# Minibinder design against a Haloplanus salinus DUF7344 protein

The target is a DUF7344 domain-containing protein from Haloplanus salinus.

Target sequence: MDPHSSDVDTEAFDVQSHHIDTVFDLLRDRRRRYVLYALDDADGSVVPLEDVVEAVLTYEASVGETGERPPGQVVRTNLVHAHLPRLSSAGVIERNARTGEIRVDAHPLLDEWLGRVRSLEHE

Starting binder: PSEFDEVLREAAEASPIARFFAEVFREHAERLRRAGLPEEERRFTESAVEVLADLIPGRRAERARRQ

Modelled complex:
Amino acid sequence: MDPHSSDVDTEAFDVQSHHIDTVFDLLRDRRRRYVLYALDDADGSVVPLEDVVEAVLTYEASVGETGERPPGQVVRTNLVHAHLPRLSSAGVIERNARTGEIRVDAHPLLDEWLGRVRSLEHE
Amino acid sequence: PSEFDEVLREAAEASPIARFFAEVFREHAERLRRAGLPEEERRFTESAVEVLADLIPGRRAERARRQ
């Protein structure tokens, strides 16, 4: 095996391929994008869960044809059981199970793509 | 034209977000090709076809029927 060969280049490109797949997965779900927008809009890096839920309900009401808010408890349950765990697993957030507070961690590639996707979504 | 190229064109017409993701996948596939990594390019583009298909209504409907 040649140590100057594509093995080093291959590993670096495989890491980048994985990052692309991961960030795409985080951004492909509309409700998960609303969670990320809510976290981006918060005044600090620690955000109460209830603030995220309220923001998502507001976003979803604004895009609905009727303007009606979705059922708040259904959305809260969906965030807690599907979206927050996915974001935590990807290293984007840390959730304090005792307090329910969400700490936002920096994720440079996601942060860059979120800005672009947010702009396209408001067109 | 490959299936990857067809999916990129279809995604670009499906929505602004699908177009953005198609451009990201296209650019990385080109980087893999320029680096002389044809097997890595093949794997990446095959995965991209599956993932982007979910953003293209016609392809999403066909995948749902097969499941």

All structures and outcomes here are computed, and none has been confirmed by experiment.

Candidate 1. H28S+R43Y is tried on the starting design, the first baseline. H28, in binder helix 2, lies against target Q16, S17 and I20 and hydrogen-bonds to S17, while R43, in helix 3, forms a salt bridge with target D14. The pair is predicted to diminish binding sharply, and no reliable complex emerges. Serine probably cannot fill the histidine's space, and tyrosine lacks the charge for D14, but either loss could be responsible.

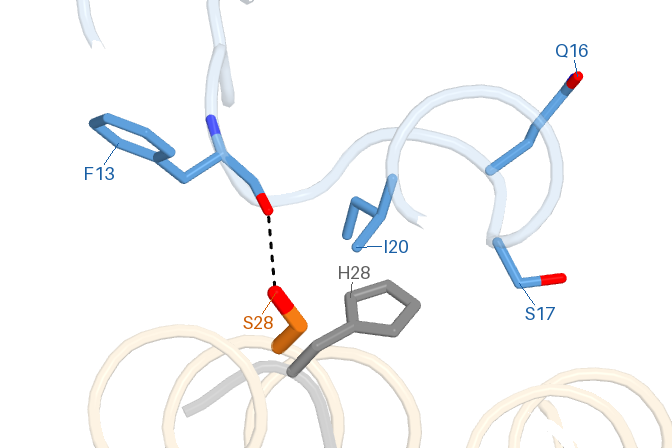
H28S beside target F13, Q16, S17 and I20, with the old side chain gray, the new one orange and target residues blue. Here and below, any dashes link polar atoms that lie close in one sampled model; a bond that most other predictions lack is treated as absent in the text.

Candidate 2. F20V+L37Q+E40T changes both helices and the loop between them. Binder F20 covers target W113, R116, V117 and L120, loop residue L37 rests on target T10 and F13, and E40 touches T10. Predicted binding is diminished. V20 reaches only V117 and L120, Q37 has no lasting contact, T40 grazes F13, and the binder shifts position. Lost nonpolar coverage at both ends of the site is a likely cause.

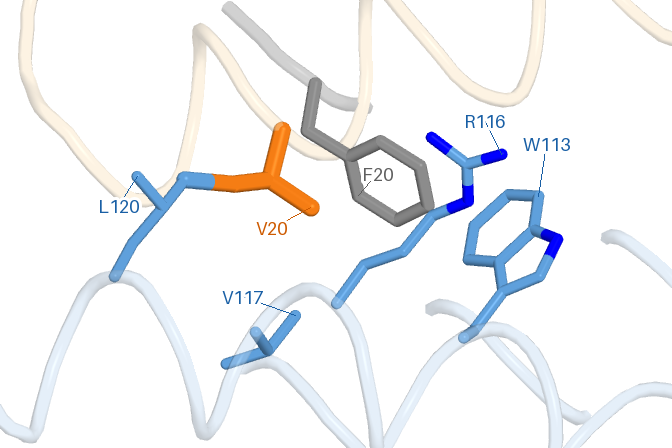
F20V with target W113, R116, V117 and L120.

Candidate 3. H28Y+R31W+L55F introduces aromatic side chains. Binder H28 holds the target's S17 region, R31 leans on target F13, and L55, in helix 3, meets target F24. Together the swaps are predicted to diminish binding greatly, leaving the binder's placement uncertain. Tyrosine may fit poorly where histidine both packed and hydrogen-bonded, and tryptophan may crowd the same target helix, though no swap is tested alone.

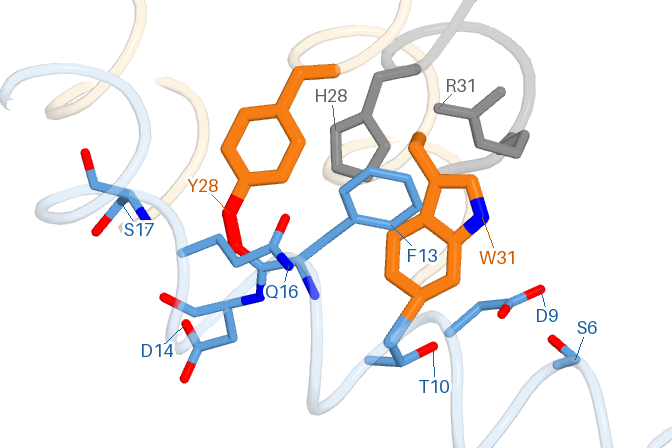
H28Y and R31W near target S6, D9, T10, F13, D14, Q16 and S17.

Candidate 4. D54S+G58M alters binder helix 3, where D54 forms a salt bridge with target R28 and G58 has no regular contact. This is predicted to boost binding, and it becomes the baseline. S54 lies against R28, while M58 stays off the target. Binder F20 and V24 gain target F24, and binder F21 trades W113 for R28, although L55 loses F24. The salt bridge appears dispensable. Methionine suits a helix better than glycine and may steady this one, but the repacking could matter as much.

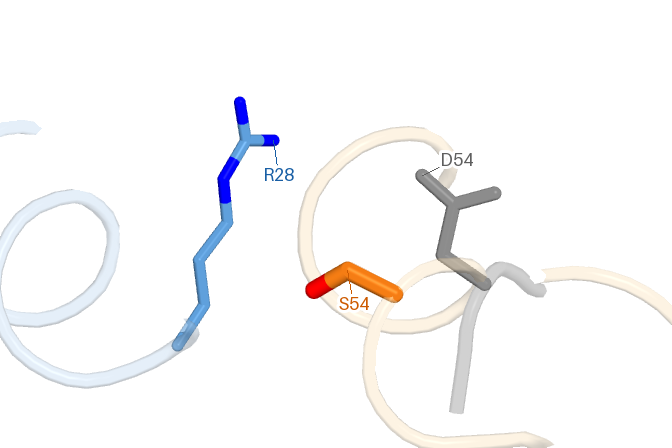
D54S beside target R28.

Candidate 5. R31L+L32K changes neighbors in binder helix 2, with R31 now just brushing target F13 and L32 packed against it. A steep drop in binding is predicted, with no dependable bound arrangement. Lysine puts a charge where leucine offered a nonpolar surface to the phenyl ring, which makes L32K the likelier cause.

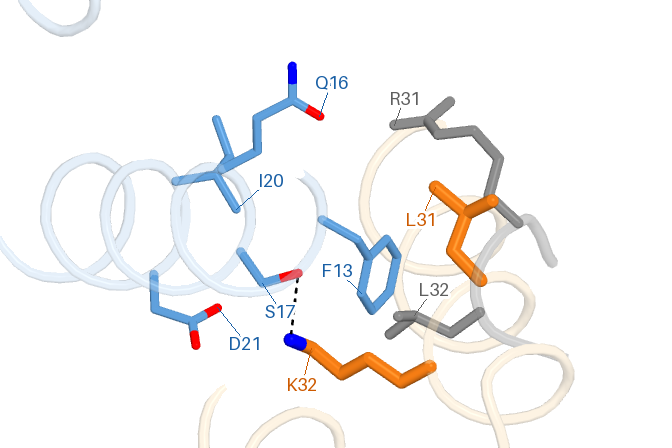
L32K and R31L with target F13, Q16, S17, I20 and D21.

Candidate 6. P16N+S54P removes one proline and adds another. Binder P16, early in helix 2, touches target L120, and S54 sits against target R28. The combination is predicted to diminish binding severely. N16 still meets L120, but P54 hardly reaches R28. Binder L55 loses R28, F20 loses target F24, and S47 loses a hydrogen bond to target D21. Proline lacks the backbone NH needed within a helix, so it plausibly distorts helix 3.

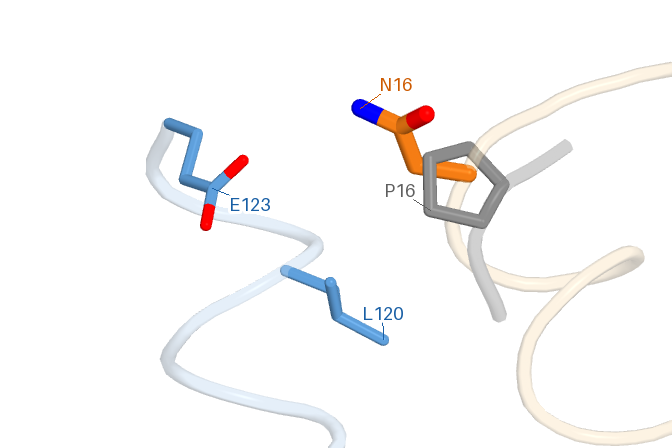
P16N next to target L120 and E123.

Candidate 7. In F21Y+E40R, the binder's F21 starts out nestled against target F24, L27 and R28, and its E40 against target T10. Modelled binding is greatly diminished, and the complex cannot be placed with confidence. Tyrosine's hydroxyl may be hard to accommodate in this largely nonpolar patch, though the long, charged arginine could also contribute.

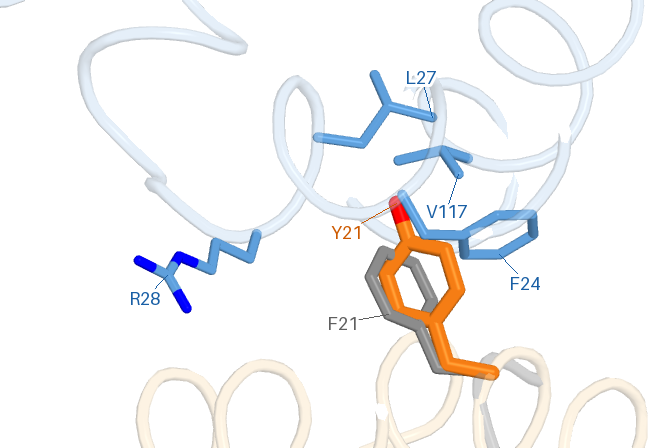
F21Y, laid onto the baseline's pose, with target F24, L27, R28 and V117.

Candidate 8. L32N+V51Y replaces binder L32, which sits on target F13, and V51 in helix 3, which sits on target F24 and R28. These swaps are predicted to diminish binding heavily and yield no trustworthy complex. As with lysine, a polar residue at 32 probably serves F13 poorly. Tyrosine may also be too bulky for the valine's space.

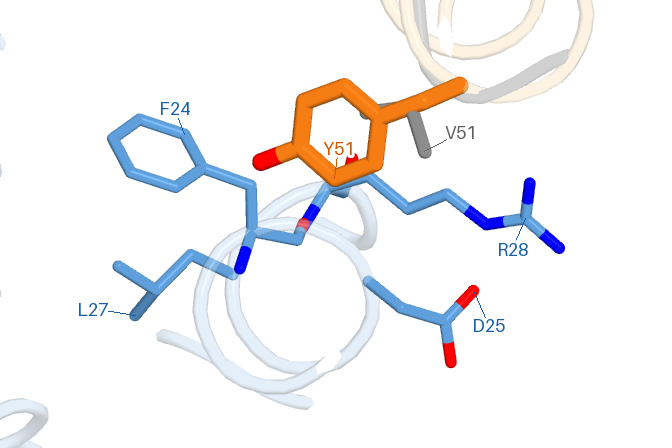
V51Y, overlaid on the baseline's pose, with target F24, D25, L27 and R28.

Candidate 9. R31E+E40L changes binder R31, at the fringe of target F13, and E40, which touches target T10. The prediction is a boost in binding, so both swaps are carried forward. E31 only skims F13 and Q16, L40 settles against F13 and D14, and binder S54 no longer packs against R28. Leucine may help by adding nonpolar contact and removing a negative charge near D14, although the share due to E31 is unknown.

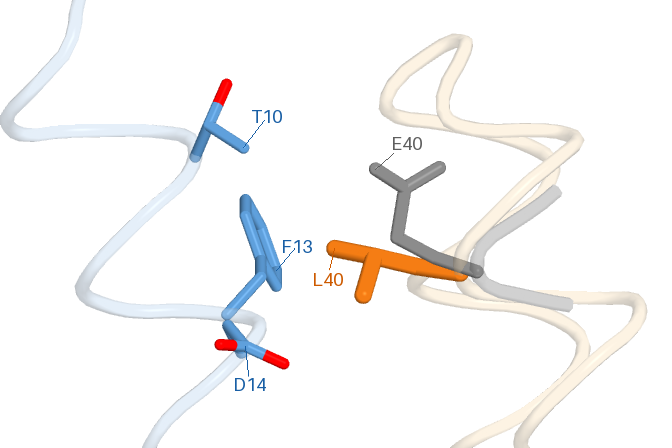
E40L with target T10, F13 and D14.

Candidate 10. V24A+L55F+R59E spans both binder helices. V24 touches target F24 and W113, L55 touches target R28, and R59 has no consistent partner. The set is predicted to boost binding and becomes the new baseline. A24 keeps only W113, F55 covers both F24 and R28, and E59 comes lightly against target R33. Binder F21 exchanges R28 for W113 and V117, and E62 gains a salt bridge with target R30, while F20 loses F24 and L40 loses F13.

A smaller residue at 24 may let the rings pack better, and E59 should suit the arginine-rich surface. L55F also appeared in candidate 3, so the companion swaps there, or the different baseline, probably explain that loss.

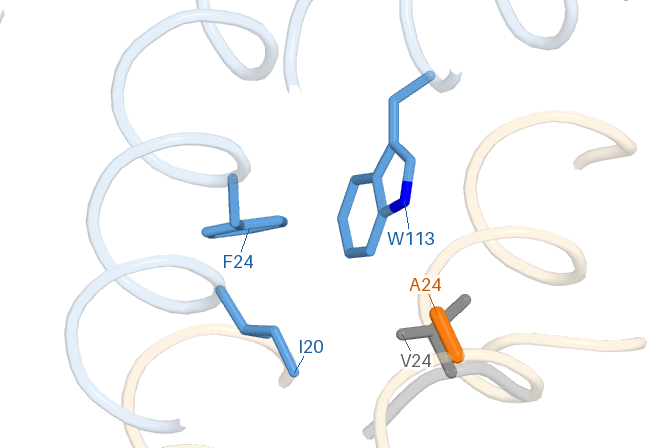
V24A with target I20, F24 and W113.

Candidate 11. I17A+A22E lies within binder helix 2, where I17 contacts target V117 and E121 and A22 makes no steady contact. Binding is predicted to diminish drastically, with no well-defined complex. Alanine probably leaves a gap over V117, but glutamate at 22 could also disturb the binder's own fold.

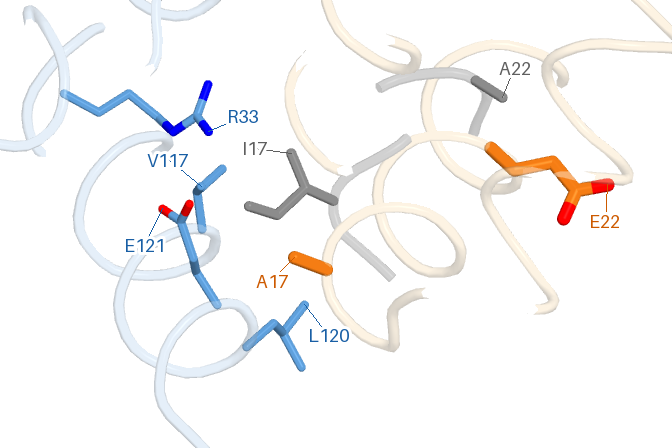
I17A and A22E with target R33, V117, L120 and E121.

Candidate 12. F44D+F55L removes rings from binder helix 3, where F44 lies on target S17 and I20, and F55 on target F24 and R28. The result is a large predicted loss of binding. D44 hydrogen-bonds to S17 but gives up I20, and L55 keeps only F24. The hydrogen bond seems a poor trade for nonpolar packing. Since earlier baselines carried L55, F44D is the stronger suspect.

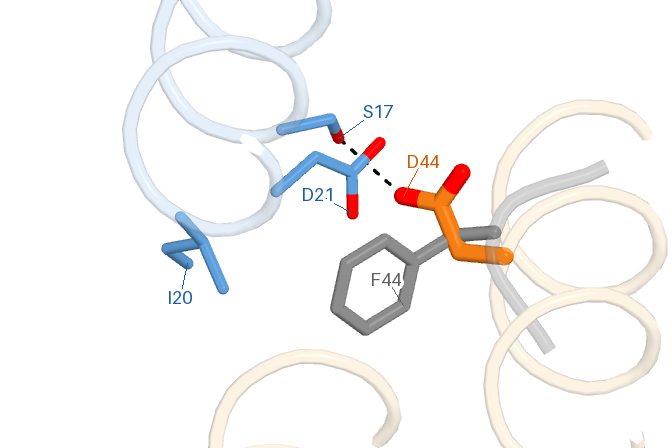
F44D with target S17, I20 and D21.

Candidate 13. P16D+F25H acts on binder helix 2, with P16 against target L120 and F25 against target I20 and F24. Predicted binding is essentially unchanged, and the baseline stays. D16 keeps L120, while H25 keeps F24 but loses I20. Both positions seem to tolerate some polarity, unless the effects cancel. This also points toward S54P as the main problem in candidate 6.

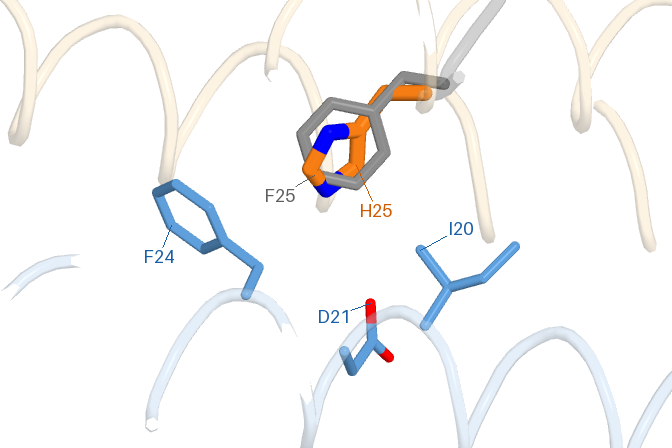
F25H with target I20, D21 and F24.

Candidate 14. F21N+R66Y replaces binder F21, now set among target F24, L27, W113 and V117, and R66, which lies near the like-charged target R30. The pair is predicted to diminish binding profoundly, and no credible complex forms. Removing the repulsion might be expected to help, but a small polar asparagine likely cannot replace a ring that bridges two target helices.

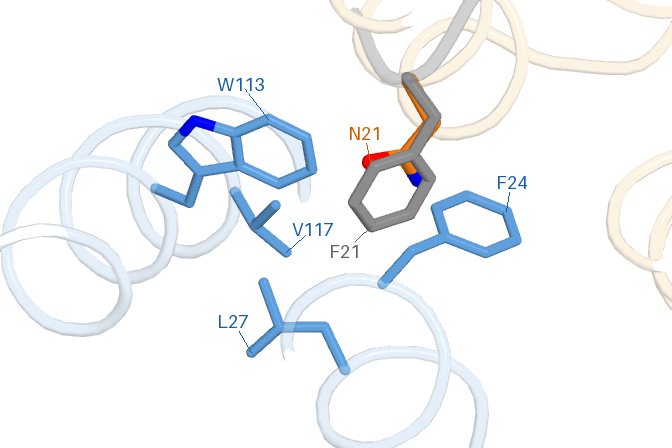
F21N with target F24, L27, W113 and V117.

Candidate 15. F20L+L37Q+L40V revisits binder F20, on target W113, R116, V117 and L120, along with L37, on target T10 and F13, and L40, on target D14. The swaps are predicted to diminish binding. L20 keeps the same partners, Q37 keeps its own and adds a hydrogen bond to T10, and V40 touches F13 and D14. Elsewhere, binder F21 moves from W113 and V117 to R28, and F25 loses I20, while A24 gains target F24 and S47 bonds to D21. Subtly poorer packing is possible, but the contacts give no clear explanation.

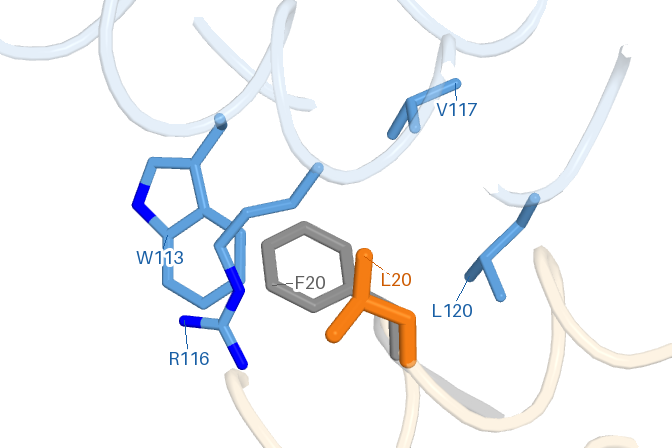
F20L with target W113, R116, V117 and L120.

Candidate 16. I17V+F20W+F25M runs along binder helix 2. I17 meets target V117 and E121, F20 covers the target patch from W113 to L120, and F25 meets target I20 and F24. Computed binding is strongly diminished. V17 loses E121 and M25 loses I20, while W20 keeps the old partners. Histidine at 25 lost I20 with little effect, so the shorter residue at 17 or the larger ring at 20 may matter more.

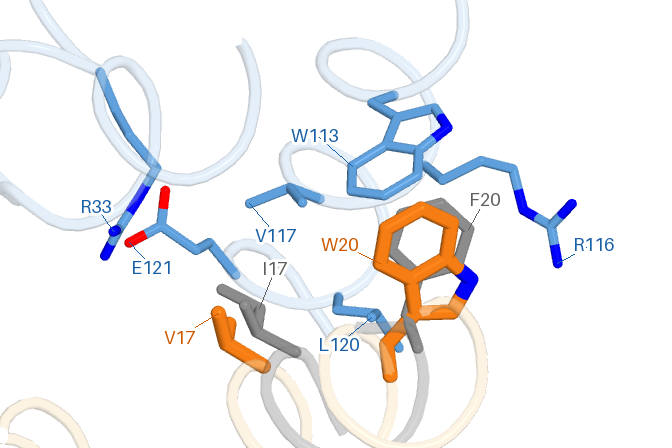
F20W and I17V with target R33, W113, R116, V117, L120 and E121.

Candidate 17. F21V+F44M replaces binder F21, against target F24, L27, W113 and V117, and F44, against target S17 and I20. This is predicted to diminish binding sharply, leaving no reliable placement. Both replacements are nonpolar, which suggests that at least one of these sites also needs the size and flat shape of phenylalanine.

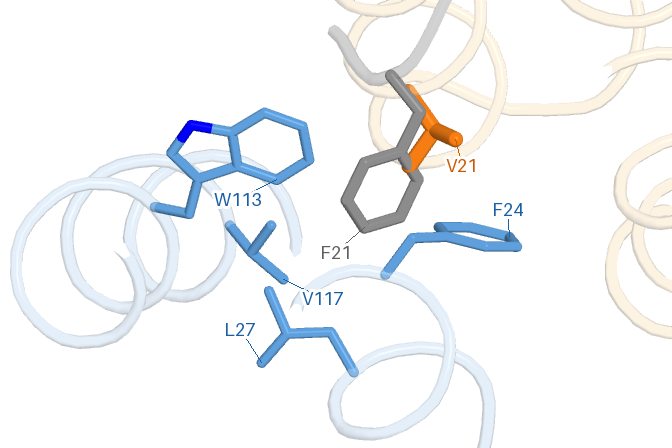
F21V with target F24, L27, W113 and V117.

The best design overall is candidate 10, which carries V24A+R31E+E40L+D54S+L55F+G58M+R59E. Its modelled interface is confident, and it is predicted to bind far better than the starting design.

Final binder: PSEFDEVLREAAEASPIARFFAEAFREHAEELRRAGLPELERRFTESAVEVLASFIPMERAERARRQ

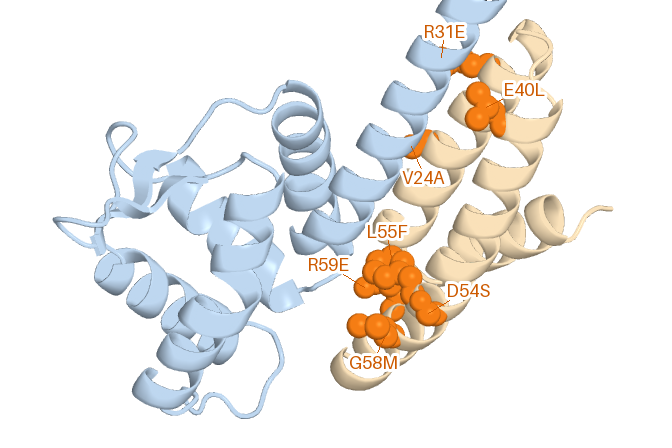
The final complex, with the target pale blue, the binder pale orange and side chains that differ from the start as orange spheres.

The predictions favor a binder that lays nonpolar side chains along the target's helices, though every swap was tested in combination and single-position preferences are inferred. At the center, they favor phenylalanine at binder 21 against target F24, L27, W113 and V117, since every candidate with tyrosine, asparagine or valine there loses its defined pose. Binder I17 and F20 cover the region around target V117, while a small A24 accompanies V51, L52 and F55 around target W113 and F24.

Toward target F13, S17 and I20, the predictions favor binder L32, L37, L40 and F44, with H28 supplying both packing and a hydrogen bond. Near target R28, R30 and R33, they favor a small polar S54, which hydrogen-bonds to R28 in the final model, and acidic E59 and E62. Binder positions 16 and 25 look more forgiving. The changes to avoid are polar residues at 21, 32 or 44, smaller ones at 17, a change of size at 20 or 28, and proline within helix 3.